Scientist: The target is Protein C10 from Xenopus tropicalis, and the site is a largely hydrophobic patch of helices and adjoining loops, with several basic side chains. The binder is a nanobody, numbered sequentially rather than by an antibody scheme.

Target: MSSLQRSAPASQNVSLPLEQVKEALGEVLNALQSPTGSARLEEARENSGNDLGKVLQLLLPAAVQIQQEVLQNYGFSPDGEGVLRFARLVKSYESQDPEIAAMSSKLKSFFLPPLPLPPHAGLSAPSS

Starting nanobody: EVQLVESGGGVVQPGGSLRLSCAASGFDDSPYSQYWYRQAAGIERELIAYIHQGHEKLYVDSVKGRFTISRDNSENTMYLQMNSLRAEDTGLYYCARADEDFPWIPPLHPDLMHWGQGTLVTVSS

Computed backbone of the complex, before any changes:
Amino acid sequence: MSSLQRSAPASQNVSLPLEQVKEALGEVLNALQSPTGSARLEEARENSGNDLGKVLQLLLPAAVQIQQEVLQNYGFSPDGEGVLRFARLVKSYESQDPEIAAMSSKLKSFFLPPLPLPPHAGLSAPSS
Amino acid sequence: EVQLVESGGGVVQPGGSLRLSCAASGFDDSPYSQYWYRQAAGIERELIAYIHQGHEKLYVDSVKGRFTISRDNSENTMYLQMNSLRAEDTGLYYCARADEDFPWIPPLHPDLMHWGQGTLVTVSS
């Protein structure tokens, strides 16, 4: 493979079967919820508080790194491309499998802002 | 075709208020993460406010307590209410929204987002 990681499997349109995507998604969730992963994410959330700049600096990179470390075991590249490719595969199976849809929703919560009830959240007049 | 159109910018004195609007068209309603960025002269565009699903809202420290992001889902319009404006708030304000259903990645991949043209806010005495 030239430079190597040139996506030869993707150029063949080979993707993981639904069951392997579900397994990988479960392992990603397990890693994020593991004693080590959850402690790191909880610390990042506490240090981020309700500050968007710190969320971008601390929380999102931690959650992305934990996901990348798991996905390497399933053949995804250890960079943003691998994370994006995995997210697209998960999305492609969400309509076929309610469990994948539920797991995907849970995964997204680790990459989004902290818990929805910071002390001042109710002061903004949400439009929904 | 996806479009974002900002409006509401203008010239105000320090301590004044402005309300920016971001009208969206052509989007699927599923991805709910939307962002306000601003760009002062000579500085890279910076993310200042975030809203997810109409109720999760985050701000950078420099605008917290003064700016309020909100969204009217019935009109596909996002707002930024800016109060107690300061000279350092001067800049071009952009709204942004993800191109695909990856709401948790857009800040890491700005080139995957849709951007408006920007609306200019000038705070001067």
């Amino acid at each position: 493979m030239s430079s190597l990681q040139r996506s030869a499997p993707a150029s063949q349109n080979v993707s993981l079967p639904l069951e392997q995507v579900k397994e990988a998604l479960g392992e990603v969730l397990n890693a994020l919820q593991s004693p080590t992963g959850s402690a790191r994410l909880e610390e990042a959330r506490e240090n981020s508080g309700n500050d968007l700049g710190k969320v971008l600096q601390l929380l999102l990179p931690a959650a992305v790194q934990i996901q990348q470390e798991v996905l390497q075991n399933y053949g995804f590249s250890p960079d943003g491309e691998g994370v994006l490719r995995f997210a697209r595969l998960v999305k492609s199976y969400e309509s076929q499998d309610p469990e994948i849809a539920a797991m995907s929703s849970k995964l997204k919560s680790f990459f989004l802002p902290p818990l929805p009830l910071p002390p001042h959240a109710g002061l903004s007049a949400p439009s929904s | 075709e996806v479009q974002l159109v900002e409006s509401g910018g203008g010239v105000v004195q320090p301590g004044g208020s402005l309300r920016l609007s971001c009208a969206a068209s052509g989007f699927d309603d599923s991805p709910y993460s939307q962002y306000w960025y601003r760009q002062a002269a000579g500085i890279e565009r910076e993310l200042i406010a975030y809203i997810h699903q109409g109720h999760e809202k985050l701000y950078v420290d420099s605008v917290k307590g003064r700016f309020t992001i909100s969204r009217d889902n019935s009109e596909n319009t996002m707002y930024l209410q800016m109060n107690s404006l300061r000279a350092e708030d001067t800049g071009l304000y952009y709204c942004a929204r993800a191109d695909e259903d990856f709401p948790w990645i857009p800040p890491l991949h700005p080139d995957l987002m849709h951007w408006g043209q920007g609306t200019l806010v000038t705070v001067s005495s």

Colleague: Every structure and outcome here is computed, and none is measured. At the start, the nanobody's CDR2 and neighboring framework gather around target L52. In CDR3, W104 lies against target K108, F111 and L112, while E100 forms a salt bridge with target R88.

Scientist: What does Q53→N in CDR2 do?

Colleague: It is predicted to be tolerated, with no real gain. Neither amide makes a lasting contact with the target, which may be why shortening it matters little. The starting design remains the current lead.

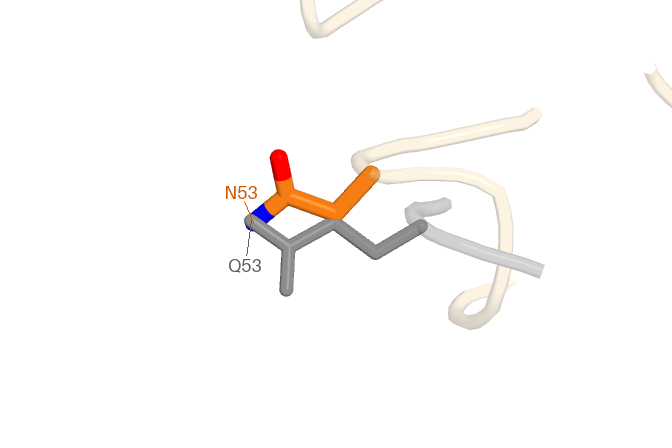
Q53→N, with the old side chain gray and the new one orange; target residues, blue in close-ups, are too distant to appear here. Only one of the repeated predictions is pictured each time, with dashes for its possible hydrogen bonds; the description keeps to bonds found in a majority of the models.

Scientist: And Q53→E + G54→D + E56→G in CDR2, together with P103→E in CDR3?

Colleague: Predicted binding is probably weaker, so the set is dropped. Both new glutamates form salt bridges with target K108. However, the nanobody shifts, separating its E100 from target R88, F102 from target A87 and W104 from target L112. The new charge pairs may not repay those losses.

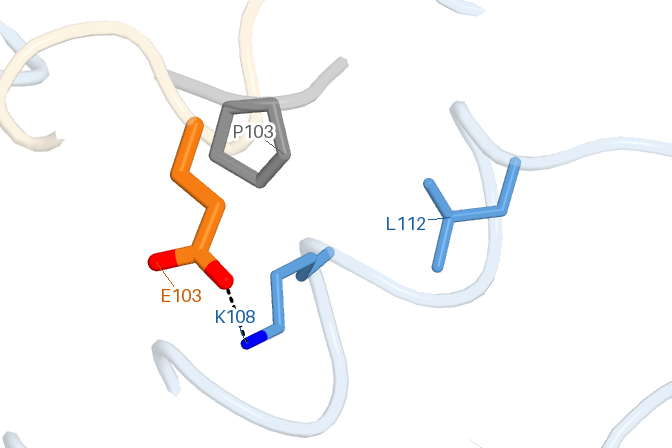
P103→E beside target K108 and L112.

Scientist: How does F102→L in CDR3 fare alone?

Colleague: Predicted affinity decreases, and phenylalanine stays. Leucine still meets target A87, but the binder moves, and CDR2 trades contacts, including Y50 on target L52, for others. The cost may lie in that rearrangement.

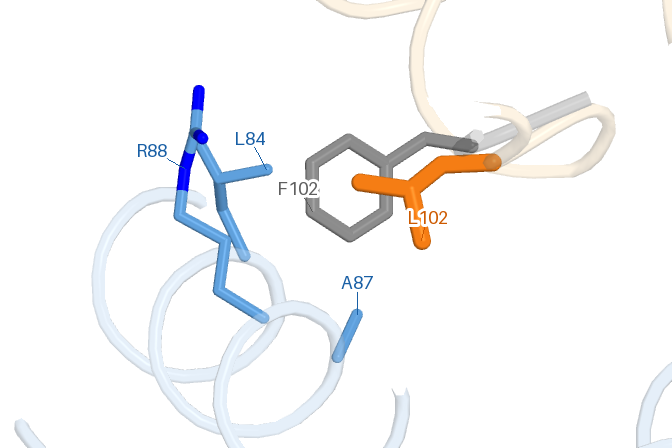
F102→L with target L84, A87 and R88.

Scientist: What about E100→G, in the same loop?

Colleague: That is computed to be probably unfavorable, and it is not kept. Glycine cannot form the salt bridge with target R88, although its backbone hydrogen-bonds to target K108 in an altered pose. The backbone bond between binder Y59 and target L52 also disappears, so either loss could matter.

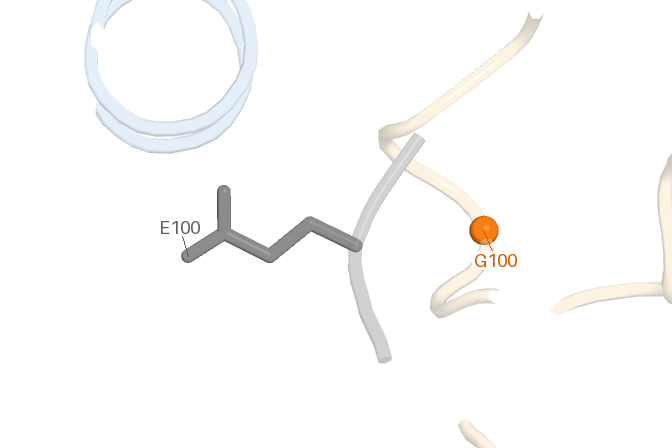
E100→G, with the old binder overlaid on the new pose and no target residue near enough to draw.

Scientist: The next round is K57→A, in CDR2.

Colleague: Predicted affinity increases, making this the current lead. Neither side chain holds a steady target contact, so the effect looks indirect. The binder settles differently, with its H55 against target L112 and L115 and hydrogen-bonded to the backbone of target P113. That may outweigh losing the bridge from E100 to target R88.

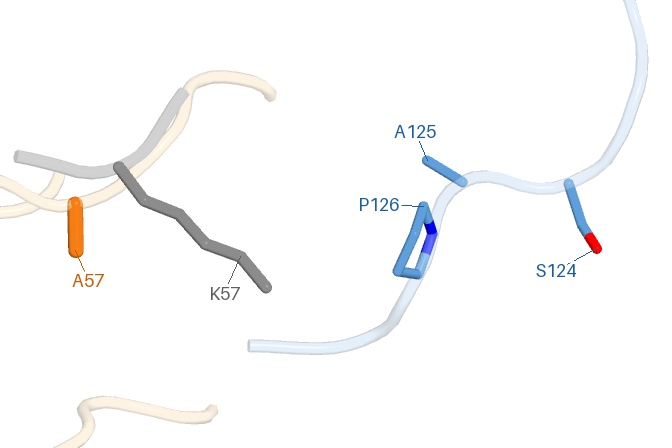
K57→A near target S124, A125 and P126.

Scientist: On that background, what comes of F102→L + D111→E in CDR3?

Colleague: The pair is predicted to be damaging and is set aside. In the current lead, F102 nestles among target A87, L107, K108 and F111; leucine retains only K108 as the pose moves. Binder position 111 has no stable contact with either acid. Poorer packing at 102 is plausible, though this round does not separate the changes.

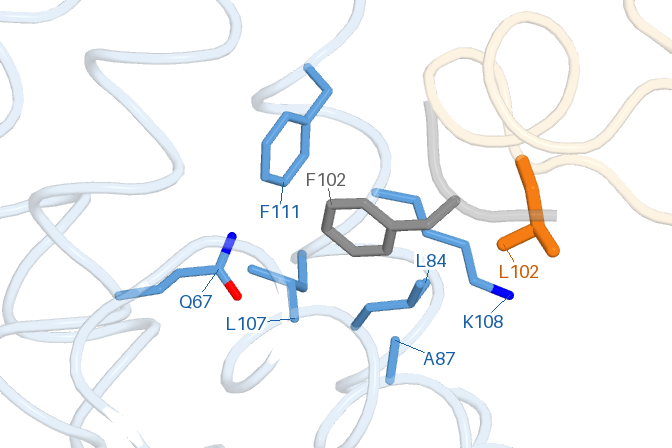
F102→L among target A87, L107, K108 and F111.

Scientist: What happens with G54→D + H55→G + E56→G + W104→I?

Colleague: Predicted binding is weaker, so the current lead stands. The glycines give up the hold of H55 on target L112, P113 and L115, and of E56 on target P116, while D54 only grazes the target. Where W104 lies against target V55, L60 and F111, I104 instead meets target Q67, F86, A87 and L107. With the binder repositioned, no single change can be blamed.

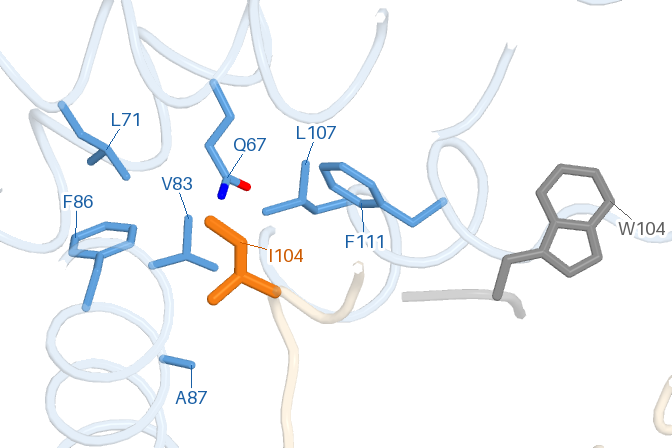
W104→I, with the old binder overlaid on the new pose, near target Q67, F86, A87 and L107.

Scientist: And H52→N + H55→G + W104→I + P106→L, again spanning CDR2 and CDR3?

Colleague: This set is computed to be unfavorable and is discarded. L106 reaches target V64, G80 and L84, whereas proline only brushes L84. But replacing the histidines removes their packing against target L112, and I104 keeps only target L60. Those losses may exceed what the leucine adds.

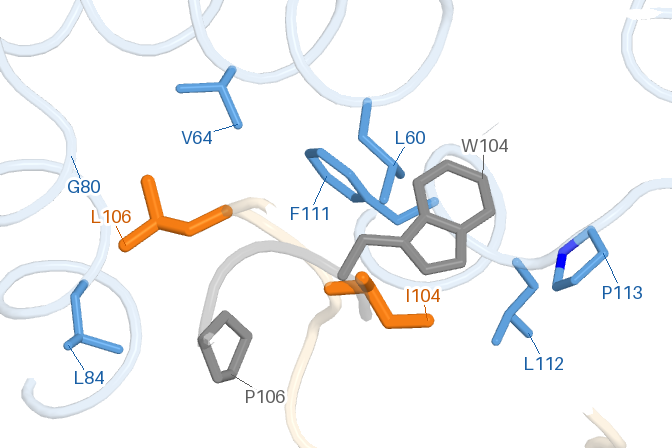
W104→I + P106→L with target L60, V64, G80, L84 and F111.

Scientist: What about S33→D + G54→D + W104→I + P107→L, across all three CDRs?

Colleague: Predicted binding is stronger, and all four enter the current lead. I104 keeps the tryptophan's partners, target V55, L60 and F111, and adds target L59. Binder L107 reaches target L56, where the proline it replaces has no steady contact, and E100 regains target R88. The aspartates make little or no contact. Aliphatic side chains plausibly suit this leucine-rich surface, but no change is isolated.

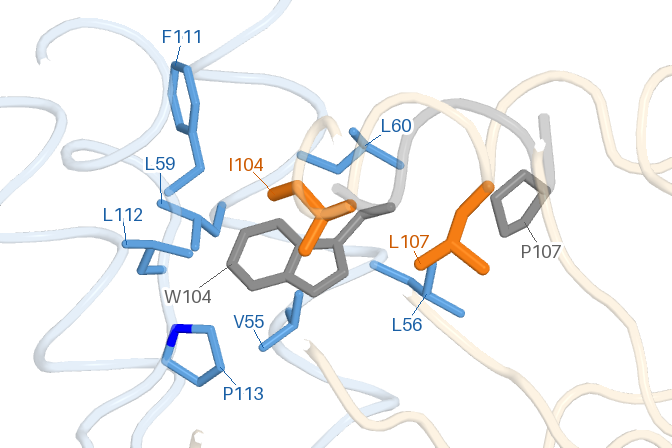
W104→I + P107→L against target V55, L56, L59, L60 and F111.

Scientist: What does H55→G do by itself?

Colleague: Predicted affinity is about the same, and histidine stays. Its contacts with target L112, P113 and L115 vanish, while binder E56 picks up target P116 and P119, perhaps compensating. H55 therefore seems dispensable in this design.

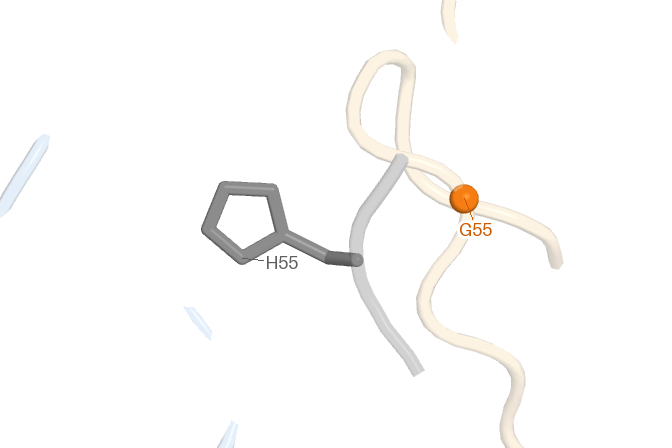
H55→G, with the old binder overlaid on the new pose and no target residue within drawing range.

Scientist: And E56→Y + F102→L?

Colleague: They are predicted to be tolerated, without displacing the current lead. Y56 exchanges a backbone hydrogen bond with target P114 for one to P113, and lies along target P113, L115 and P116. Binder H55 loses its hold on that stretch, so the effects may cancel. Here L102 keeps all the phenylalanine's partners.

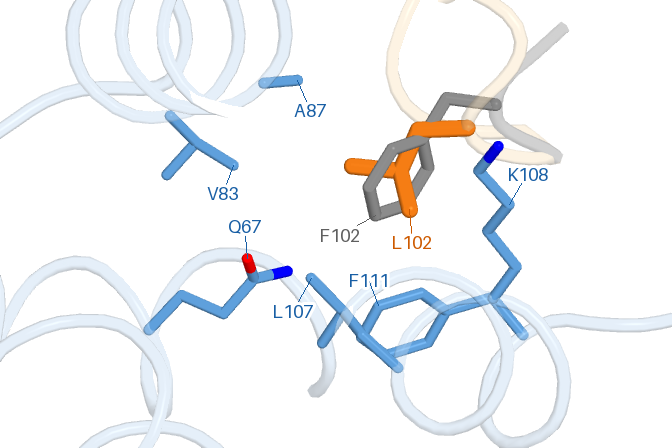
F102→L surrounded by target A87, L107, K108 and F111.

Scientist: How does H55→G + D111→E compare?

Colleague: Predicted binding is essentially unchanged, and neither is adopted. The histidine's contacts go again, while binder D54 gains target L117 and Y32 gains target K91, possibly making up the difference. Binder position 111 loses only a glancing touch on target L4.

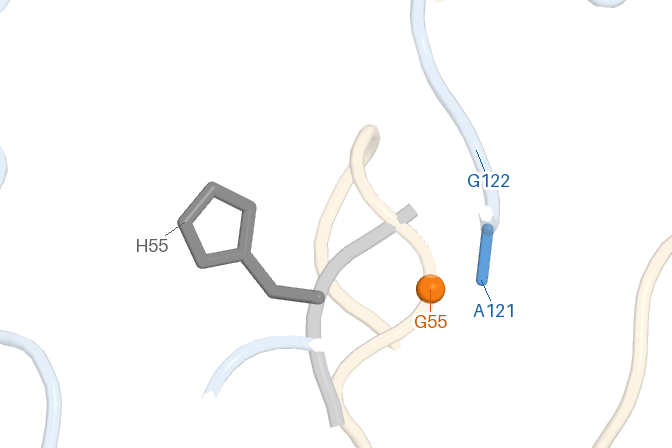
H55→G near target A121 and G122, with the old binder overlaid on the new pose.

Scientist: What follows from I104→V in CDR3?

Colleague: Predicted affinity decreases, so isoleucine stays. Valine, one carbon smaller, still touches target V55 and L60 but no longer L59 or F111. This hydrophobic spot seems to need the extra reach.

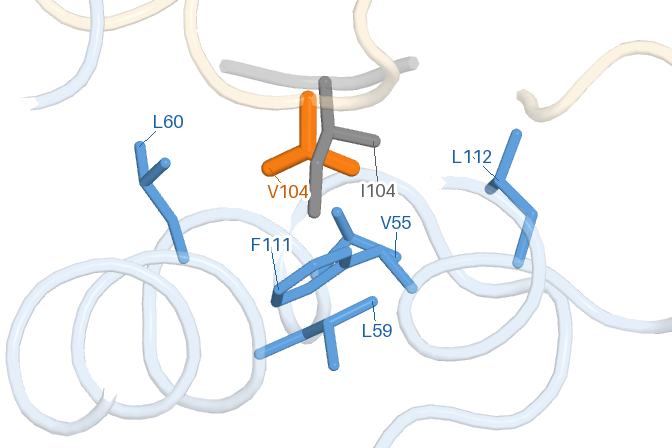
I104→V with target V55, L59, L60 and F111.

Scientist: What about E56→G + F102→L?

Colleague: The pair is predicted to be advantageous and joins the current lead. Position 56 loses its backbone bond to target P114, and the binder shifts. L102 keeps target A87 but leaves target L107, K108 and F111 for R88 and K91, whose long side chains offer nonpolar surface. Binder D101 gains a salt bridge with target K91, and L58 reaches target L115. Both changes also occur in sets with weaker predicted binding, so the benefit probably depends on context.

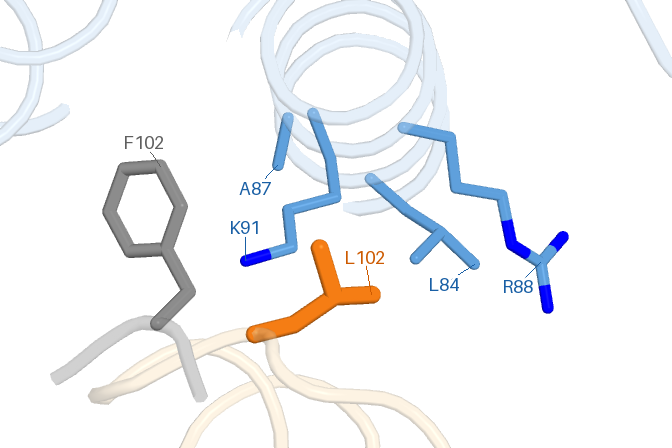
F102→L beside target L84, A87, R88 and K91, with the old binder overlaid on the new pose.

Scientist: And A57→T in CDR2?

Colleague: It is computed to be unfavorable, and alanine stays. Both residues merely skim target L115, so local contacts do not explain it. The pose moves, parting binder Y50 from target L112 and L58 from target L115. As alanine outperforms both lysine and threonine, a small side chain may help the loop settle.

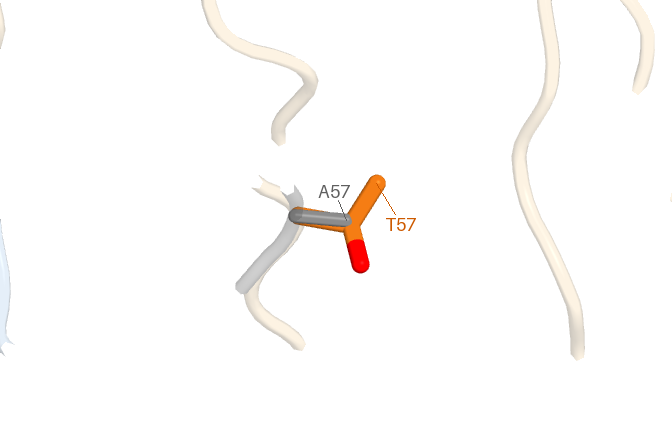
A57→T, with no target residue close enough to show.

Scientist: Which design is best overall?

Colleague: The one carrying S33→D + G54→D + E56→G + K57→A + F102→L + W104→I + P107→L. Its predicted binding is far stronger than the starting design's, with moderate confidence in the modelled interface.

Its sequence: EVQLVESGGGVVQPGGSLRLSCAASGFDDSPYDQYWYRQAAGIERELIAYIHQDHGALYVDSVKGRFTISRDNSENTMYLQMNSLRAEDTGLYYCARADEDLPIIPLLHPDLMHWGQGTLVTVSS

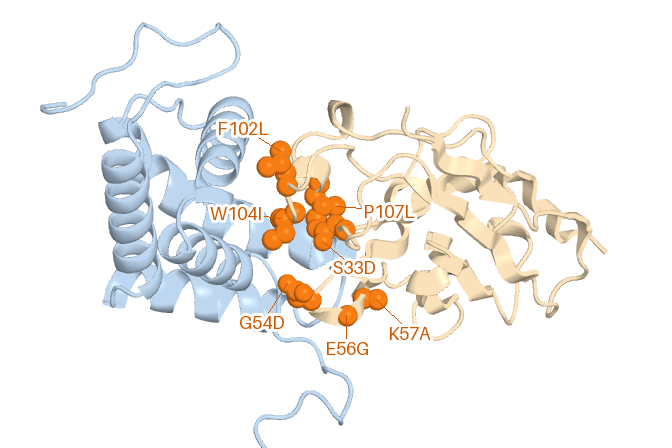
The whole final complex, with the target pale blue, the binder pale orange and side chains that differ from the start as orange spheres.

Scientist: So what does this target want from a binder?

Colleague: The predictions favor hydrophobic packing around target L52 from binder L47, Y50, L58 and V60, with a backbone hydrogen bond from Y59 and with H52 against target L112. In CDR3 they favor aliphatic side chains: isoleucine at 104 by target F111, and leucines at 107 and 108 over target L56, L60 and V64. Acids at binder 100 and 101 complement target R88 and K91.

They also favor alanine at binder 57, and leucine at 102 only alongside glycine at 56. They argue against valine at 104, lysine or threonine at 57, and probably against removing E100 or adding salt bridges to target K108 at the expense of existing packing.